Designing a nanobody against a Verrucomicrobiales lipoprotein

A valine sits in the middle of a glutamate-rich strand of this Verrucomicrobiales lipoprotein, a greasy spot in acidic surroundings. The starting nanobody meets that strand with its CDR2 and CDR3 loops. All structures and changes in binding described here are computed, and none has been checked by experiment.

Target sequence: MLRLLASLTVCLTLAGCLGSECVNEVSEVLESPDGTKKIVVFSRNCGATTGFNTQASIIETKQKLPDAGGNAFVVDKGTAKVSWKKDGGVAVVFDRGVRVFKKEPAVSGVAIEYREE

Starting nanobody: QVQLVESGGGSVQAGGSLRLSCAASGTISNIYSMGWFRQAPGKEREGVAALFRKSGDTYYADSVKGRFTVSLDNAKNTVYLQMNSLKPEDTALYYCAASSAGTISLKRYTGYSYWGQGTQVTVSA

Predicted complex (target, then binder):
């Protein structure tokens, strides 16, 4: 009786502690040439079942990175090289063979050019 | 084509303050971000603080937030690091760095094209 109640309480608290919160871990920030926008490159970990990933969001320079997945691209396993072009567009180079879950051609009027190497 | 010269290092007791300066010269119009890195003996070089010149936005390592302030004097092309509430673990060689690629990363120093010679900061208990 007492052991069952203690076990149930521990399980409930552990389950609550193991909740599915996601955490963005920023690796790089790149500011646009005019200083109004930025590209934030990050990984998003949603617990033990989340694989390694590389994501990016294009947001206003003053904006904090939202607690959300990337609004520009999301790839699984592999790296992305990101740069601003002089014309205000973005260039993205993926490792050859990455799995792509999101690859937007534009975000907030910013054109994005993708290639693999 | 860009030269970075640090100054302001020295020895101080824990709880003290120091201000580092980094004067930039040369083709500085190509510099989009500037910042500070440090390396303690036996440790990897790590980012401390940096800013974008255009927006003025600043970024700090968690270990220095609230104690260190990075700032830029555009007239003198000089970036500063005000270090308050210094701790023995802040002891390191401090480097000024600049990027022509428009990037800030405090976890990696790739993307920084220009580096100063470094200035030593020693914090005694």
């Amino acid at each position: 009786m007492l052991r069952l109640l203690a076990s149930l309480t521990v399980c409930l608290t552990l389950a609550g502690c193991l909740g599915s919160e996601c955490v963005n871990e920023v690796s790089e920030v790149l500011e646009s040439p005019d200083g109004t926008k930025k590209i934030v490159v990050f990984s998003r970990n949603c617990g033990a079942t989340t694989g390694f990933n590389t994501q990016a969001s294009i947001i206003e320079t003053k904006q904090k990175l939202p607690d959300a997945g990337g609004n520009a691209f999301v790839v699984d396993k592999g790296t992305a090289k990101v740069s601003w072009k002089k014309d205000g567009g973005v260039a993205v180079v993926f490792d050859r063979g990455v799995r792509v879950f999101k690859k937007e051609p534009a975000v907030s009027g910013v054109a994005i050019e993708y290639r693999e190497e | 084509q860009v030269q970075l010269v640090e100054s302001g290092g020295g020895s101080v007791q824990a709880g003290g303050s120091l201000r580092l300066s980094c004067a930039a010269s040369g083709t500085i119009s190509n510099i989009y971000s500037m910042g500070w890195f440090r390396q303690a003996p036996g440790k990897e070089r790590e980012g401390v603080a940096a800013l974008f010149r255009k927006s003025g936005d600043t970024y700090y390592a968690d270990s220095v937030k609230g104690r260190f302030t990075v700032s830029l004097d555009n007239a003198k092309n000089t970036v500063y690091l005000q270090m308050n509430s210094l701790k023995p673990e802040d002891t390191a060689l401090y480097y000024c760095a600049a990027s022509s690629a428009g990037t800030i990363s405090l976890k990696r120093y790739t993307g920084y094209s220009y580096w100063g010679q470094g200035t030593q900061v020693t914090v005694s208990a």

Numbering is sequential along each chain, not by an antibody scheme. The valine is target V29, and every substitution is in the nanobody.

Variant 1. D57Q changes a CDR2 aspartate that rests on target T61, close to the like charge of target E31. The substitution is predicted to strengthen binding greatly. Q57 keeps the T61 contact and also reaches target K62. The likely benefit is that a neutral amide stays polar without repelling E31. This becomes the best design so far.

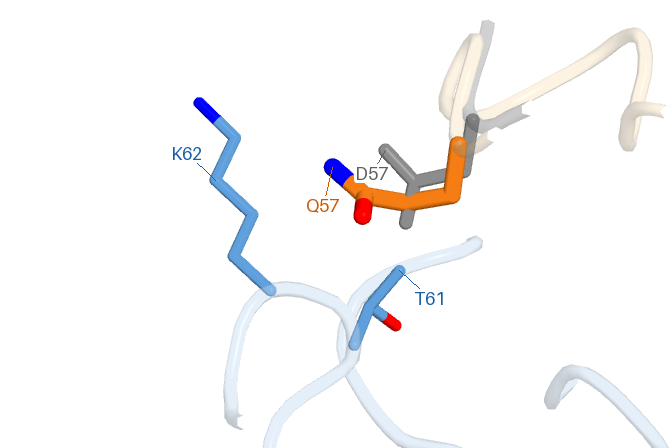
D57Q with target T61 and K62; in close-ups the old side chain is gray, the new one orange and the target's residues blue. Throughout, dashed lines are the polar contacts of just the one model drawn; some don't hold up in repeat predictions, and the text doesn't count them.

Variant 2. I104V shortens a CDR3 residue whose backbone hydrogen-bonds to the backbone of target V29. The predicted effect is strongly negative. The backbone bond survives, but nanobody Y59 loses a hydrogen bond to target K38. Isoleucine may help support the neighboring CDR2, although its direct contacts do not explain so large a cost.

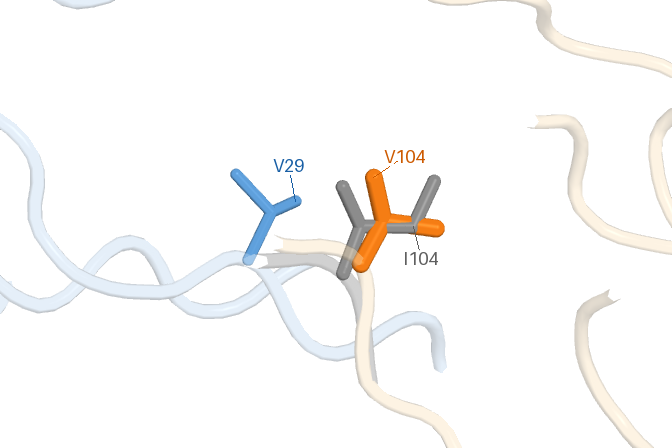
I104V beside target V29.

Variant 3. R53V replaces a CDR2 arginine with no steady target contact, while I104V again alters the partner of target V29. Together they are predicted to impair binding severely. V53 makes no steady contact either, and nanobody T103 loses its hydrogen bond to the V29 backbone. I104V alone fares similarly, so little can be said about R53V.

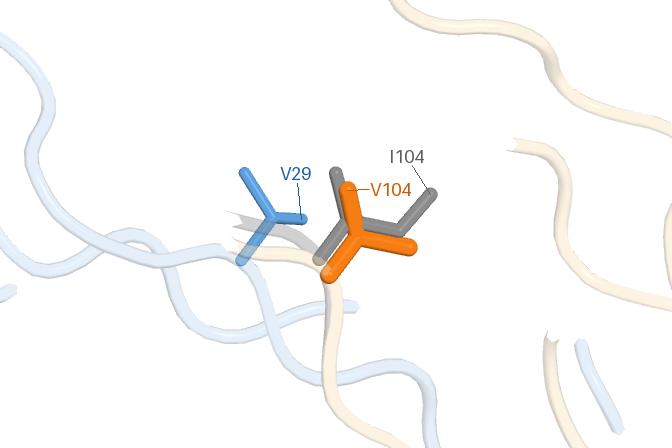
I104V, from variant 3, with target V29.

Variant 4. G102Y and I104Y put tyrosines at CDR3 positions that pair with the backbones of target E31 and V29, respectively. The combination is predicted to be highly deleterious. Y102 leans on target P33 and Y104 only grazes V29 and L30. Both backbone bonds disappear, as do the hydrogen bonds of nanobody T103. The rings probably push the loop off the strand, though neither can be blamed separately.

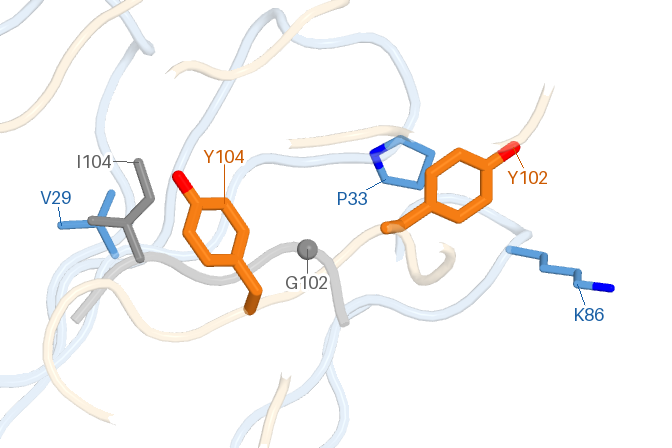
G102Y and I104Y with target V29, P33 and K86.

Variant 5. S55H enlarges a CDR2 serine that hydrogen-bonds to target E31. This is predicted to weaken binding considerably. H55 keeps that bond and lies against E31, but nearby contacts shift: nanobody F52 leaves target L30, K54 leaves D34, and Q57 trades packing on T61 for a bond to its backbone. The ring may be too bulky to fit without moving CDR2.

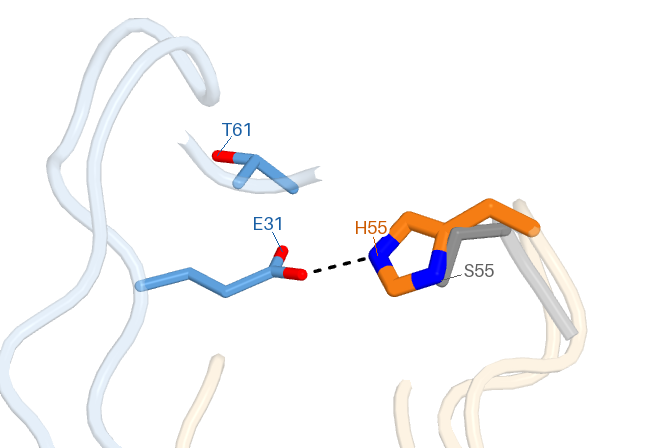
S55H with target E31 and T61, the old binder laid onto the new pose.

Variant 6. T103N changes a CDR3 threonine that touches target E28 and L30 and hydrogen-bonds to E28 and the V29 backbone. Its predicted effect is sharply negative. N103 keeps the E28 and L30 contacts but not the V29 bond. Nanobody R108 loses a salt bridge with E28, while K107 gains one with target E25. These mixed changes give no clear explanation.

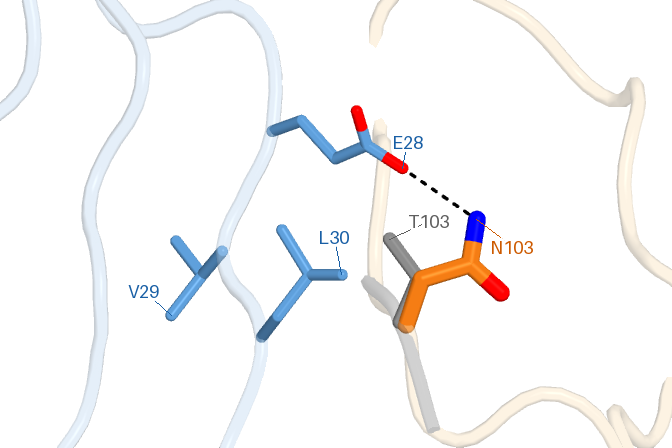
T103N with target E28, V29 and L30.

Variant 7. F52D and Y59L replace two CDR2 aromatics: F52 covers target V29, L30 and E31, and Y59 touches V29 and bonds to K38. The pair is predicted to impair binding greatly. The model cannot place this variant reliably, so its contacts are unknown. Uncovering V29 and bringing an acid near E31 are both plausible causes.

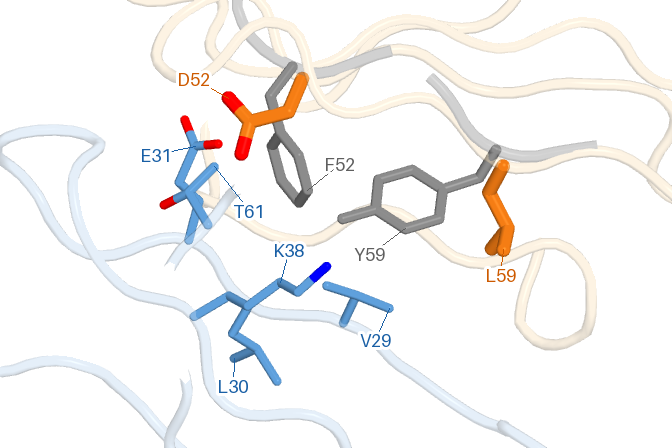
F52D and Y59L laid onto the earlier design's pose, with target V29, L30, E31, K38 and T61.

Variant 8. K54R changes a CDR2 lysine resting on target D34, and G102K adds a side chain to the backbone partner of target E31. The pair is predicted to improve binding. R54 has no steady contact, whereas K102 keeps the E31 pairing and adds a hydrogen bond to the target P33 backbone. Nanobody L106 now pairs with the backbone of target S27, although T103 loses its hydrogen bonds. Extra positive charge plausibly suits this acidic site, but neither substitution is tested alone. Both are carried forward.

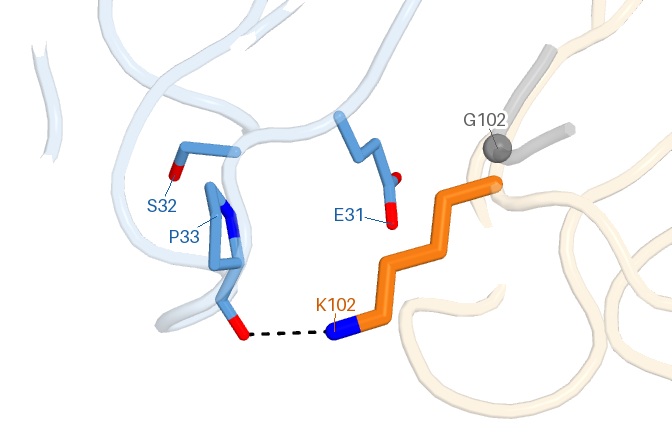
G102K with target E31, S32 and P33.

Variant 9. I104T puts a polar, branched side chain on the residue paired with target V29. The predicted effect is strongly negative. No trustworthy binding arrangement emerges. As with valine, the shorter side chain may give the loop too little support.

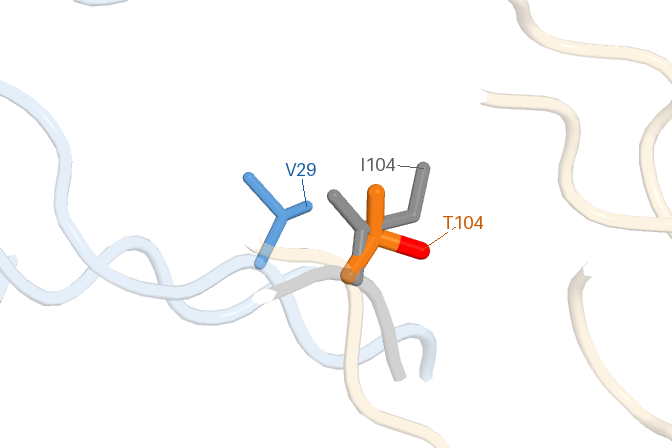
I104T near target V29.

Variant 10. K102I replaces the lysine that bonds to the backbones of target E31 and P33. It is predicted to weaken binding greatly. The position of the nanobody becomes uncertain. Isoleucine has neither lysine's charge and polar tip nor glycine's small size, which may make it a poor fit here.

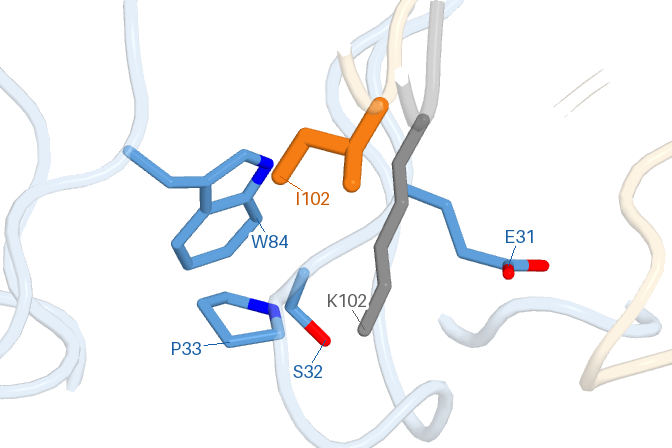
K102I with target E31, S32, P33 and W84.

Variant 11. I104F places an aromatic ring on the backbone partner of target V29. The substitution is predicted to be very deleterious. The pairing holds, but nanobody F52 comes off V29 and Y59 loses its bond to target K38. The ring may crowd CDR2, suggesting that a larger side chain fits no better than a smaller one.

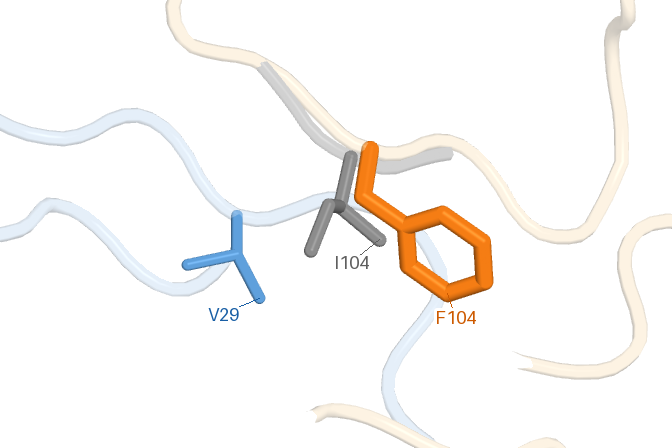
I104F beside target V29.

Variant 12. T103R lengthens a residue that, in the best design so far, simply rests on target E28 and L30. The predicted effect is positive. R103 keeps both contacts, forms a salt bridge with E28 and hydrogen-bonds to the backbone of target V82. Arginine probably succeeds by offering reach and positive charge, which asparagine lacks. T103R is kept.

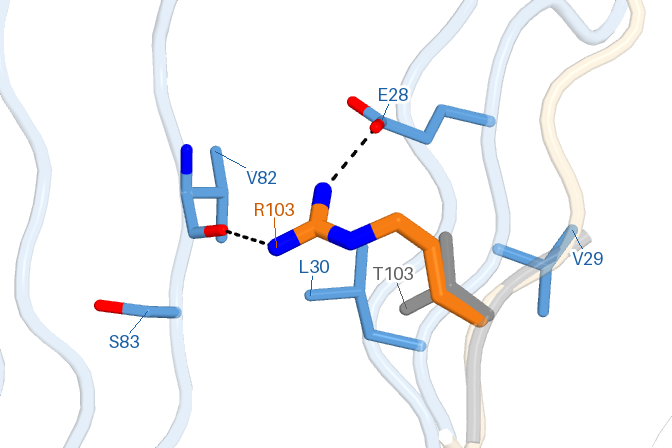
T103R with target E28, V29, L30, V82 and S83.

Variant 13. Y59F removes the hydroxyl from a tyrosine that touches target V29 and bonds to K38, and L106V shortens the CDR3 backbone partner of target S27. Together they are predicted to impair binding substantially. F59 still touches V29 but loses the K38 bond, while V106 keeps its pairing and packs against S27. The missing hydroxyl is a reasonable suspect, but the two effects cannot be separated.

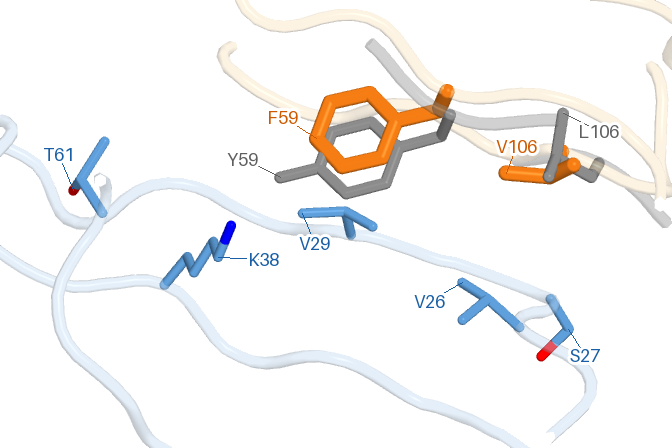
Y59F and L106V with target V26, S27, V29, K38 and T61.

Variant 14. F52N swaps the ring lying over target V29 and E31 for a small amide. It is predicted to weaken binding greatly. N52 only brushes E31, and nanobody S55, Q57 and Y59 lose contacts with target E31, T61 and K38, respectively. Despite new hydrogen bonds elsewhere, this suggests that the ring helps seat all of CDR2.

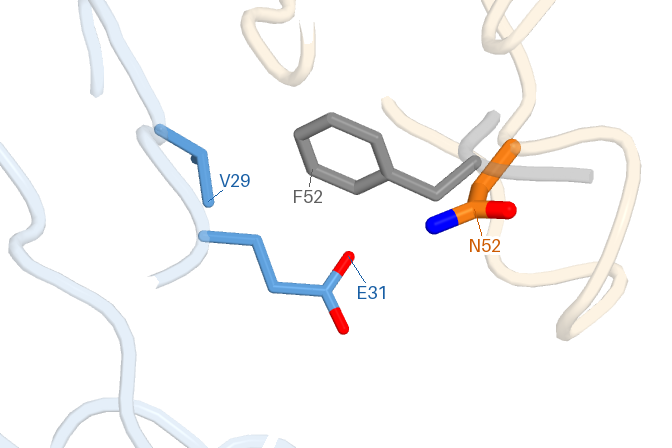
F52N with target V29 and E31.

Variant 15. I104L and L106Y alter the backbone partners of target V29 and S27. The predicted effect is strongly negative. Both pairings persist and Y106 touches target V26 and S27, but nanobody D62 leaves target E25 and K107 leaves S27. Given the other results at position 104, leucine's different branching may be responsible, although tyrosine could contribute.

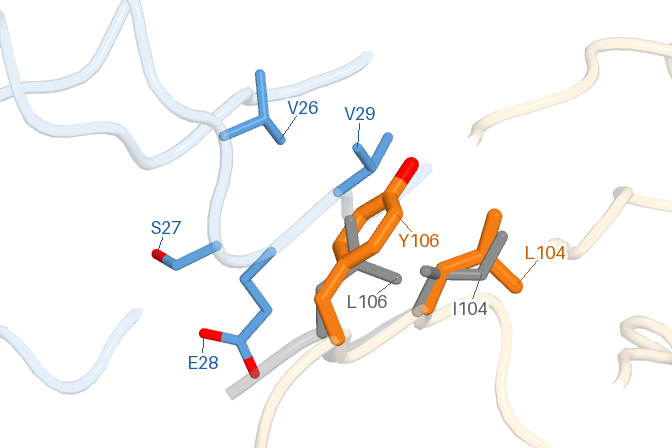
I104L and L106Y with target V26, S27, E28 and V29.

Variant 16. F52T puts threonine in place of the phenylalanine covering target V29 and E31. This is predicted to be highly deleterious. T52 loses V29 and scarcely reaches E31. Like asparagine, it is probably too small and polar to replace the ring.

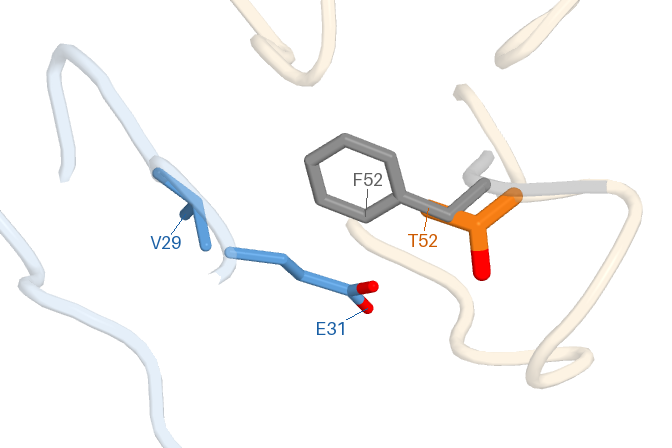
F52T with target V29 and E31.

The best design overall is variant 12, carrying K54R, D57Q, G102K and T103R. It is predicted to bind far more strongly than the starting nanobody, and its interface is modelled with confidence.

Final nanobody: QVQLVESGGGSVQAGGSLRLSCAASGTISNIYSMGWFRQAPGKEREGVAALFRRSGQTYYADSVKGRFTVSLDNAKNTVYLQMNSLKPEDTALYYCAASSAKRISLKRYTGYSYWGQGTQVTVSA

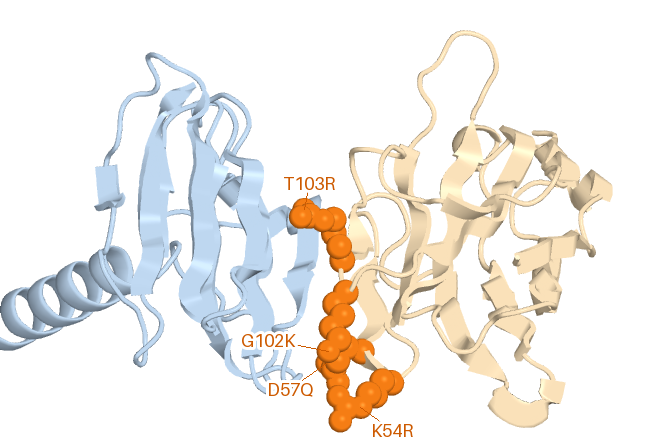
The whole final complex, with the target pale blue, the binder pale orange and side chains that differ from the start as orange spheres.

The predictions favor a binder that lays CDR3 along the target strand, with positions 102, 104 and 106 pairing with the backbones of target E31, V29 and S27. Backbone pairing alone is not enough: isoleucine is preferred at 104, where every variant carrying a replacement is predicted to bind much more weakly. CDR2 covers target V29 best with F52 and Y59, the latter also bonding to target K38, and small S55 is preferred over histidine beside target E31.

Around that core, the predictions favor long, positive side chains: arginine at 103 for target E28 and, less certainly, lysine at 102 near target E31 and P33. Nanobody K107 also forms a salt bridge with target E25, though it is never varied. Neutral glutamine suits position 57. The predictions argue against an acid near target E31, small polar residues at 52, bulky hydrophobic residues at 102, and changes of size or shape at 104.